# Nanobody substitutions against a Pontibacter STAS/SEC14 domain protein

The starting design is a nanobody that sets all three CDR loops against a mostly helical face of a STAS/SEC14 domain-containing protein from Pontibacter.

Target sequence: MKLHSDGLCELEYDAATDILTARWLQSKTSTLAELSYTMQVLLDTIRNYDIKRLLIDAHEDVEGVSDVEYVDLNVEFAKKLVQTRLQKIARLGNPNHNRENFIEALAEDLLAQPTTLVAFQNFTDERSAIQWLLHD

Starting nanobody: QVQLVQSGGGLVQAGGSLRLSCAASVRLRGIARIGWYRQAPGKQRELVADIGLLGGTKYADSGKGRFTISRDNAKNTVYLQMNRLKPEDTAVYYCHAKGVFDPGDTAWGQGTQVTVSS

Co-folded model of the target and the binder:
């Protein structure tokens, strides 16, 4: 069931598995304000549907923001994600993108915090990510 | 390239305290982890403590409960508060930073001597 679709992200919910899939679309013209809004829509969807399992498809690059903006945006997003009832987050990354090192560092720091209850793992293969999300 | 300027250290009696400082040339959000290693003569350099992007801390067992790492983003500076110092804490202390975008983008401070007398 598609819950949201804009030029930046598509949100699809599978009630049978309780997986919300967020697919980031390739965007060369997005602004910081547009990305911030769409990330807020994602957070609101997670809260409103009490989502437990999130698949983030981020293998496409986001070119409309600077590295500093990308860091600030993702740090604030991560802080808000840990305030939800999410249990597991799988991310599909692209190892050819230099920003992947930052995402790994952010994830490491998030998981080291004693208040973090969510599990996170980065993948390059969607099937493996879904199998991990479904594994208790 | 990140440059790290260390201050603090010196000679202290056992049971005493010292605070080490490390100022970075760039925003701390450009640094994935920053912290302190130490090396005693004839020994390998070992982690003492570090702190990450979200303030997550790691401590070596040798200093856990006695040492506290903290950061001041406005000053781009990290601090290591060392309490109840022991002669075994005698070493050269090095600040170390790892950049967020390139895993090979690392920097070491010049080192500062900490000497704990009995």
């Amino acid at each position: 069931m598609k819950l949201h679709s804009d030029g930046l992200c598509e949100l699809e919910y599978d009630a049978a598995t309780d997986i919300l899939t967020a697919r980031w679309l390739q965007s060369k013209t997005s602004t910081l304000a547009e990305l911030s809004y769409t990330m807020q829509v994602l957070l609101d969807t997670i809260r409103n549907y009490d989502i437990k399992r999130l698949l983030i498809d981020a293998h496409e690059d986001v070119e409309g923001v600077s590295d500093v903006e990308y860091v600030d945006l993702n740090v604030e997003f991560a802080k808000k994600l840990v305030q939800t009832r999410l249990q597991k987050i799988a991310r599909l990354g692209n190892p050819n993108h230099n920003r992947e090192n930052f995402i790994e560092a952010l994830a490491e720091d998030l998981l080291a915090q004693p208040t973090t209850l969510v599990a996170f793992q980065n993948f390059t293969d969607e099937r493996s990510a879904i199998q991990w999300l479904l594994h208790d | 390239q990140v440059q790290l300027v260390q201050s603090g250290g010196g000679l202290v009696q056992a049971g005493g305290s010292l605070r080490l400082s490390c100022a970075a040339s760039v925003r701390l959000r450009g640094i994935a982890r920053i912290g302190w290693y130490r090396q005693a003569p004839g020994k390998q350099r070992e982690l003492v403590a570090d702190i990450g992007l979200l303030g997550g801390t790691k401590y070596a067992d040798s200093g856990k409960g006695r040492f506290t790492i903290s950061r001041d983003n406005a000053k781009n500076t990290v601090y290591l508060q060392m309490n109840r110092l022991k002669p075994e804490d005698t070493a050269v202390y090095y600040c170390h930073a790892k950049g967020v975008f390139d895993p090979g983008d690392t920097a070491w401070g010049q080192g500062t001597q900490v000497t704990v007398s009995s």

Numbering is sequential along each chain, with no antibody scheme. In CDR1, Arg27 forms a salt bridge with target Asp72, Arg29 with target Asp72 and Glu76, and Arg33 with target Asp109. CDR2 lays Leu53 and Leu54 on a hydrophobic stretch around target Leu106, while CDR3 brings Val100 and Phe101 against target Phe102.

Every structure and binding outcome here is computed, and none is measured. Each mutant alters the nanobody and is compared with the parent sequence, the best design up to that point.

## Phe101 to Lys

Is Phe101 to Lys predicted to compromise binding? Yes, and the mutant has no reliable pose. The phenyl ring rests on target Asp67, Val71, Arg99 and Phe102, and a flexible, charged lysine probably cannot replace that broad nonpolar surface.

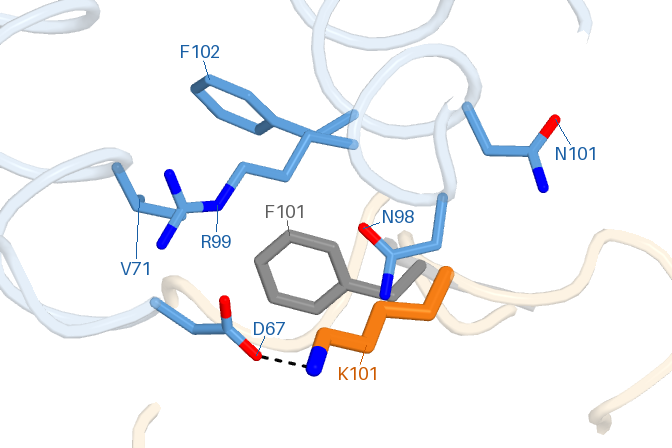
Phe101 to Lys near target Asp67, Val71 and Phe102, with the old side chain gray, the new one orange and target residues blue. These views use one predicted model apiece and draw its polar contacts as dashes; some don't hold up in repeat predictions, and the text doesn't count them.

## Gly52 to Ser

Should we worry about Gly52 to Ser? No, it seems to leave predicted binding about the same, and the parent sequence stays. Glycine only grazes target Asp109, whereas serine packs against it and forms a hydrogen bond. Nanobody Arg33 and Gly56 lose their bonds to that aspartate, however, which may cancel the gain.

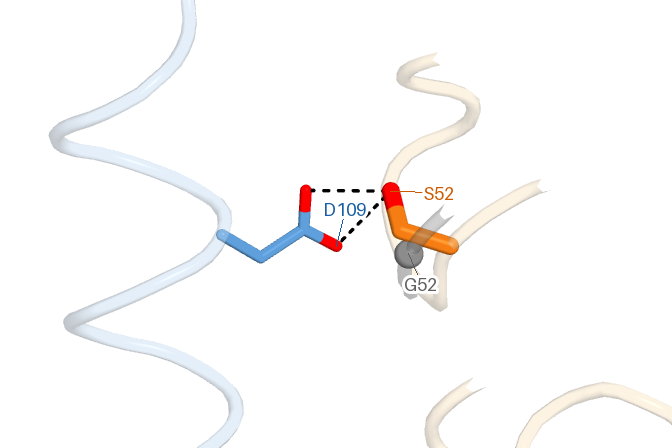
Gly52 to Ser beside target Asp109.

## Asp102 to Trp

Would Asp102 to Trp improve, impair or maintain predicted binding? It likely impairs it, leaving the pose uncertain. The aspartate scarcely reaches target Asn101, so lost contacts do not explain the result.

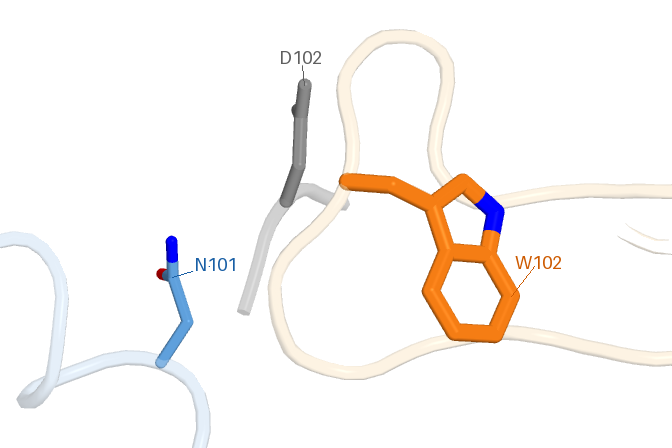
Asp102 to Trp near target Asn101, overlaid on the parent's pose.

## Gly52 to Tyr and Val100 to Ile

Do Gly52 to Tyr and Val100 to Ile compromise binding in the model? Yes, and no dependable pose emerges. Gly52 lies by target Asp109, and Val100 meets target Phe102 through packing and a backbone hydrogen bond. Either enlargement might crowd the interface.

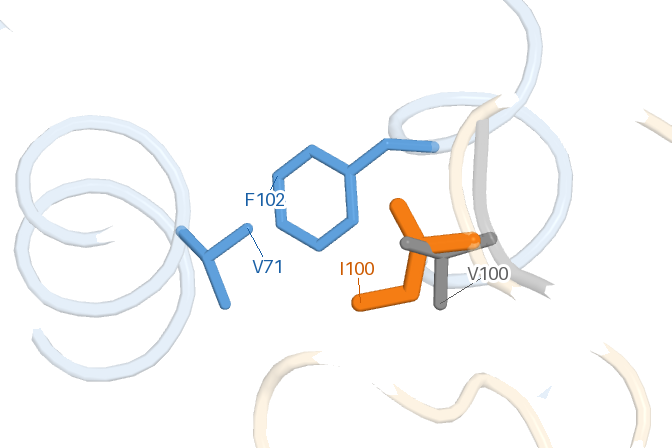
Val100 to Ile near target Val71 and Phe102.

## Leu54 to Arg

Is Leu54 to Arg cause for concern? Yes, binding is predicted to worsen, with no convincing pose. Leucine nestles among target Val75, Lys79, Leu106, Asp109 and Leu110. Arginine would bring a positive charge into largely nonpolar surroundings next to a lysine, a plausible mismatch.

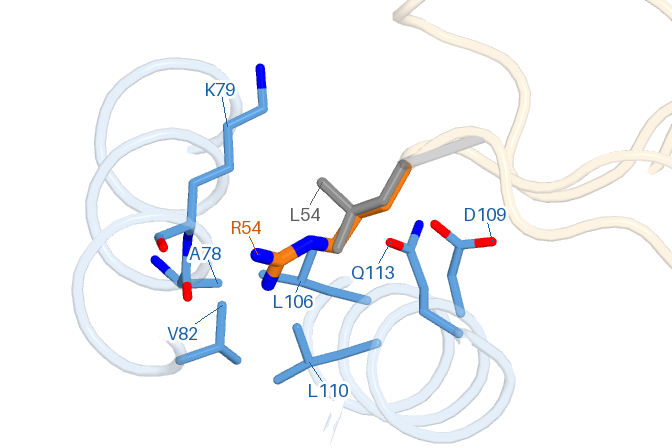
Leu54 to Arg among target Lys79, Leu106, Asp109 and Leu110, overlaid on the parent's pose.

## Leu53 to Ile

What is the likely effect of Leu53 to Ile? Predicted binding improves, and this mutant becomes the parent sequence. Both side chains touch target Phe102, Ala105 and Leu106, so the contacts give no reason. Isoleucine may simply fit the patch more closely.

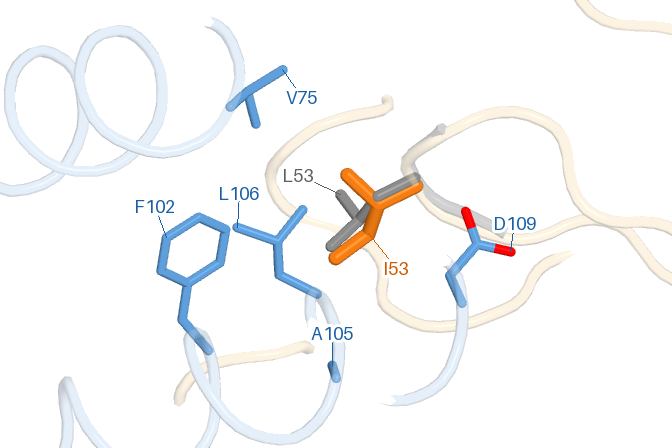
Leu53 to Ile against target Phe102, Ala105 and Leu106.

## Arg29 to Leu, Gly56 to Ala and Lys98 to Arg

Do Arg29 to Leu, Gly56 to Ala and Lys98 to Arg compromise predicted binding? No, they strengthen it greatly, and all three are carried forward. Position 29 gives up its salt bridges but no longer holds a positive charge near target Lys79, and the leucine only brushes target Val71 and Asp72. Ala56 keeps the backbone hydrogen bond to target Asp109 and adds packing there. Neither residue at nanobody position 98 makes a lasting contact. This mutant alone cannot apportion the credit.

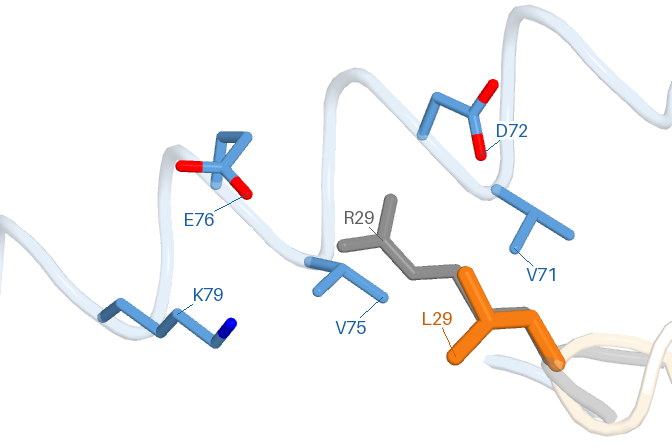
Arg29 to Leu near target Val71, Asp72, Glu76 and Lys79.

## Ile53 to Leu and Ala56 to Gly

Should Ile53 to Leu with Ala56 to Gly worry us? Yes, binding is predicted to worsen. Position 53 keeps its partners, while position 56 loses its packing on target Asp109. The result agrees with the earlier preference for isoleucine but does not isolate alanine's contribution.

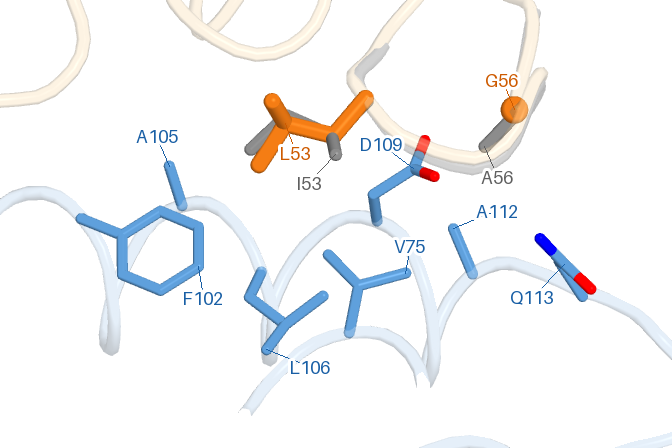
Ile53 to Leu and Ala56 to Gly near target Phe102, Leu106 and Asp109.

## Leu29 to Arg, Ile53 to Leu and Ala56 to Gly

How does predicted binding respond to Leu29 to Arg, Ile53 to Leu and Ala56 to Gly? It falls sharply. Only Arg29 separates this mutant from the previous one, so it appears responsible for the steeper decline. It regains salt bridges to target Asp72 and Glu76, but repulsion from target Lys79 may outweigh them. Nanobody Gly55 also loses a backbone hydrogen bond to target Asp109.

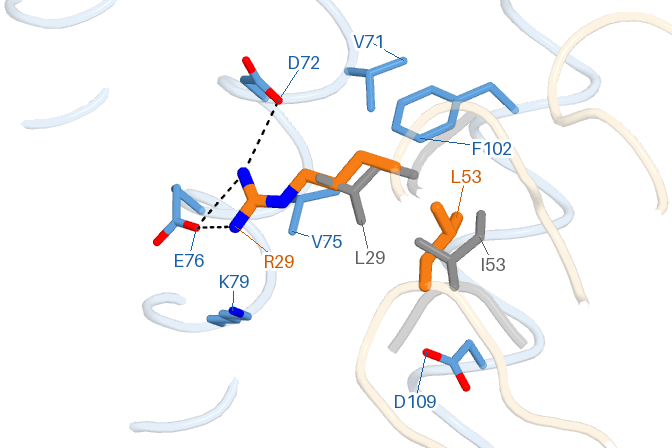
Leu29 to Arg and Ile53 to Leu near target Asp72, Glu76, Lys79 and Phe102.

## Arg33 to Phe, Val100 to Leu and Phe101 to Leu

Are Arg33 to Phe, Val100 to Leu and Phe101 to Leu expected to compromise binding? Yes, severely. Phe33 trades the salt bridge for packing on target Ala105, Glu108 and Asp109. Leu100 lacks the backbone hydrogen bond to target Phe102, and Leu101 keeps its packing partners but not its bond to target Asn101. Nanobody Ile53 loses packing too, so several losses may add up.

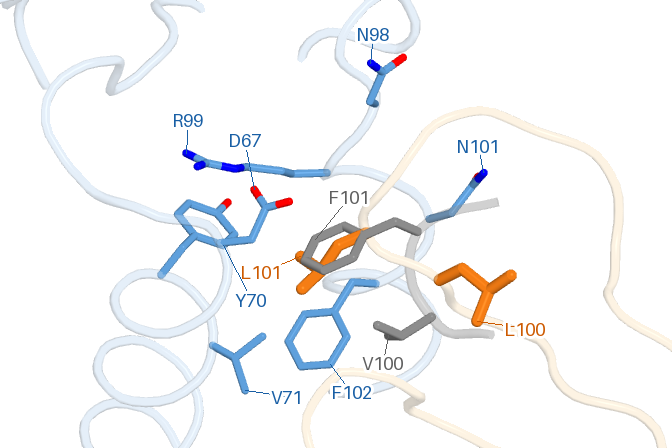
Val100 to Leu and Phe101 to Leu near target Val71, Asn101 and Phe102.

## Gly99 to Leu

Might Gly99 to Leu wreck predicted binding? No, it appears to leave it about the same, and the substitution is not kept. Neither residue touches the target consistently, which probably explains the indifference.

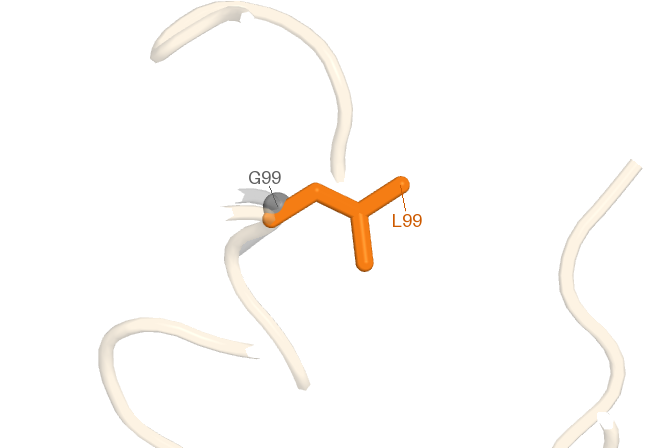
Gly99 to Leu, with no target residue near enough to draw.

## Ile53 to Ala and Leu54 to Lys

Would Ile53 to Ala with Leu54 to Lys improve, impair or maintain predicted binding? It likely impairs it greatly, and the pose becomes unreliable. Both original residues cover target Leu106. Shrinking one and charging the other presumably dismantles that hydrophobic contact.

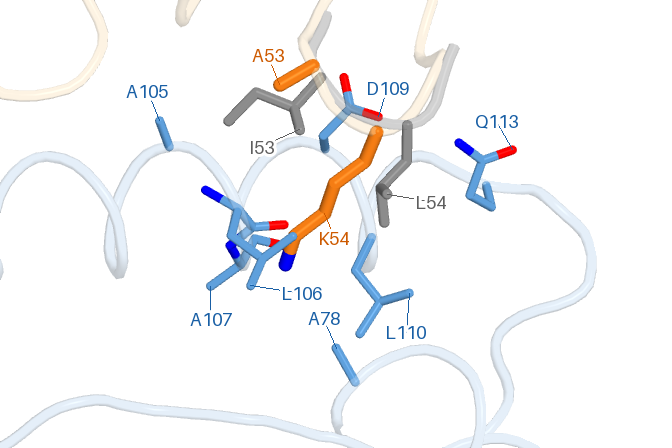
Ile53 to Ala and Leu54 to Lys near target Leu106, Asp109 and Leu110, overlaid on the parent's pose.

## Arg33 to Leu and Leu54 to Pro

Do Arg33 to Leu and Leu54 to Pro compromise modelled binding? Yes, heavily, with no trustworthy pose. Leucine cannot form a salt bridge with target Asp109. Proline lacks an amide hydrogen and may distort a backbone that bonds to target Asp109 and Gln113.

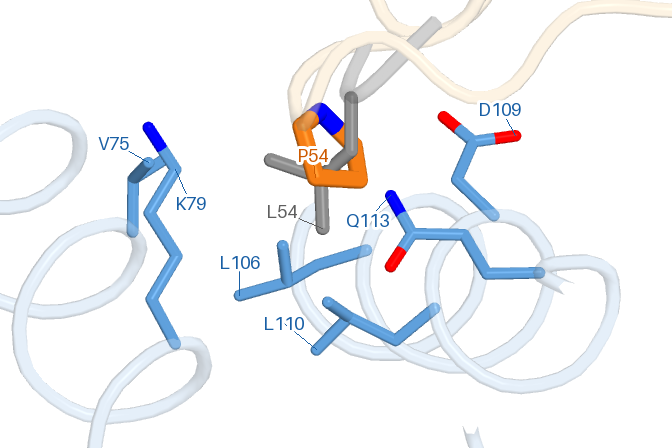
Leu54 to Pro near target Leu106, Asp109, Leu110 and Gln113.

## Gly52 to Tyr and Phe101 to Tyr

Are Gly52 to Tyr and Phe101 to Tyr a risk? Yes, binding is predicted to be far worse, and the pose is uncertain. Both mutants carrying Tyr52 lack a clear pose, suggesting limited room beside target Asp109. The hydroxyl added at nanobody position 101, whose ring lies on target Val71 and Phe102, cannot be judged separately.

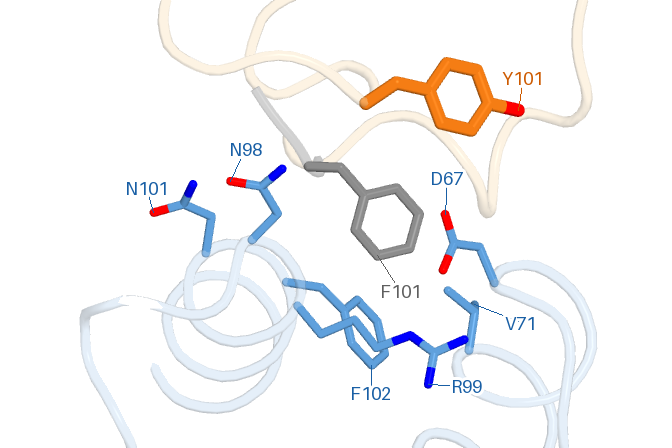
Phe101 to Tyr near target Asp67, Val71 and Phe102, overlaid on the parent's pose.

## Arg27 to Met and Gly52 to Asn

What should we expect from Arg27 to Met with Gly52 to Asn? Predicted binding is greatly impaired. Methionine forfeits the salt bridge to target Asp72 and finds no stable partner. Asn52 packs against target Asp109, but nanobody Leu54 and Gly55 lose their backbone hydrogen bonds to the target. Either loss could matter.

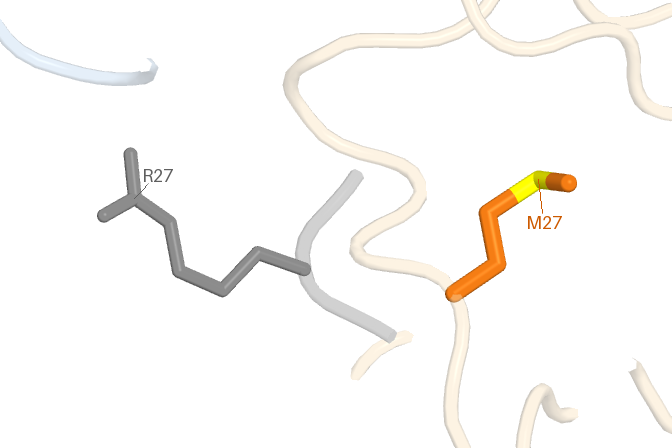
Arg27 to Met, with the parent overlaid on the mutant's pose and no target residue near enough to draw.

## Ala56 to His and Val100 to Trp

Are Ala56 to His and Val100 to Trp predicted to compromise binding? Yes, by a wide margin. Histidine reaches target Ala112 and tryptophan reaches target Ala105, but the backbone hydrogen bonds to target Asp109 and Phe102 disappear. The extra bulk may hold the loops out of position.

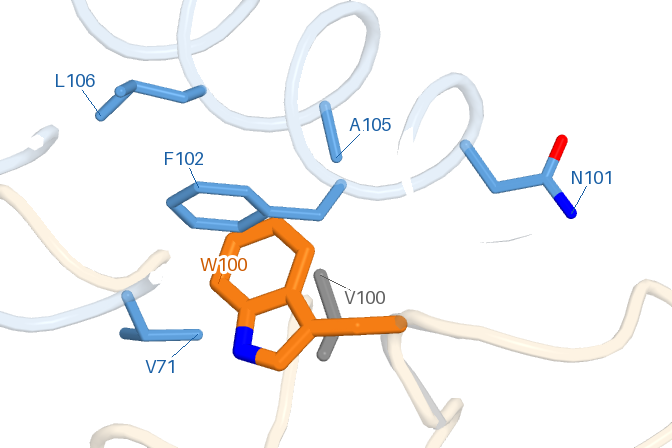
Val100 to Trp near target Phe102, Ala105 and Leu106.

## Leu29 to Asn and Gly30 to Asn

Should we worry about Leu29 to Asn with Gly30 to Asn? No, the pair is predicted to enhance binding and enters the parent sequence. Asn29 skims target Val71, Asp72 and Val75, and Asn30 newly brushes target Val68 and Val71. Elsewhere, Leu54 gains packing on target Lys79, Ala56 reaches target Ala112, and Phe101 shifts from target Arg99 to Asn98. Such light direct contacts suggest an indirect benefit, perhaps better seating of the loops.

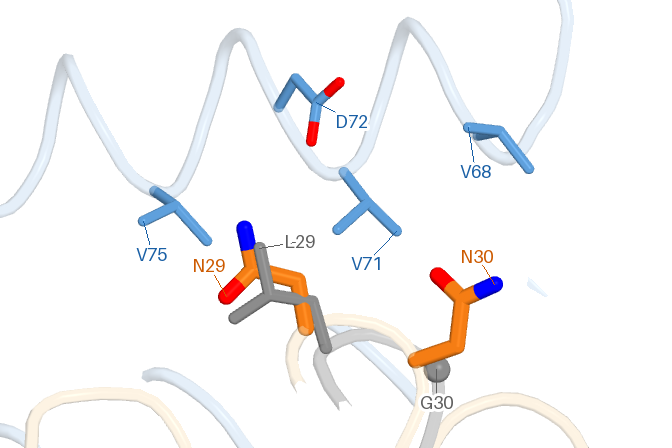
Leu29 to Asn and Gly30 to Asn near target Val68, Val71, Asp72 and Val75.

## Ile53 to Thr

Would Ile53 to Thr improve, impair or maintain predicted binding? It likely impairs it greatly. Packing on target Phe102, Ala105 and Leu106 gives way to glancing contact with target Val75 and Asp109. Threonine branches like isoleucine but is smaller and polar, so nonpolar bulk seems necessary here.

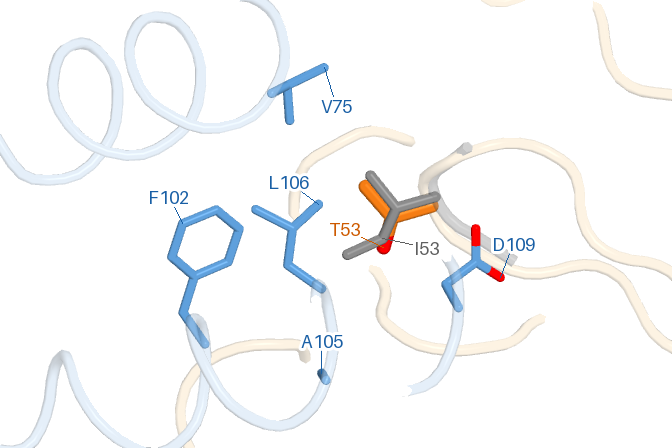
Ile53 to Thr near target Val75, Phe102, Leu106 and Asp109.

## What this target wants from a binder

The best design carries Arg29 to Asn, Gly30 to Asn, Leu53 to Ile, Gly56 to Ala and Lys98 to Arg. It has a confidently modelled interface and is predicted to bind far better than the starting design.

Final nanobody: QVQLVQSGGGLVQAGGSLRLSCAASVRLNNIARIGWYRQAPGKQRELVADIGILGATKYADSGKGRFTISRDNAKNTVYLQMNRLKPEDTAVYYCHARGVFDPGDTAWGQGTQVTVSS

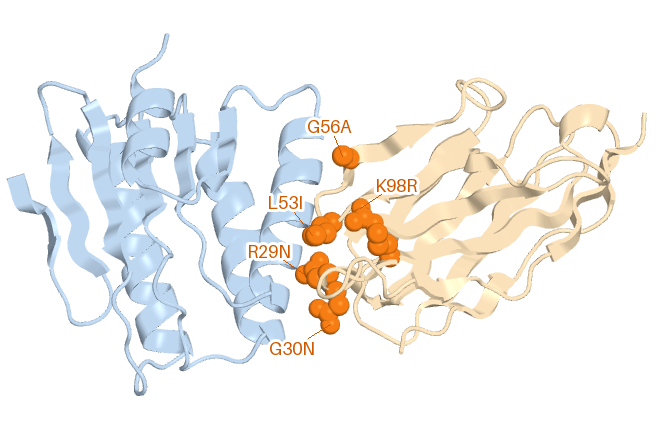
The final complex, with the target pale blue, the nanobody pale orange and side chains that differ from the start as orange spheres.

The predictions favor a hydrophobic core, with nanobody Ile53 on target Phe102, Ala105 and Leu106, Leu54 on target Leu106 and Leu110, and Phe101 on target Val71 and Phe102. They also favor small residues at nanobody positions 52 and 56 and valine at 100, which appear to preserve backbone hydrogen bonds to target Asp109, Gln113 and Phe102. Nanobody Arg27 and Arg33, paired with target Asp72 and Asp109, look worth keeping, though neither is changed alone. Position 29 does better uncharged, at best as asparagine alongside Asn30.

The predictions argue against positive charge at nanobody positions 29, 54 and 101, a small polar residue at 53, tryptophan at 102, and added contacts that come at the cost of backbone hydrogen bonds.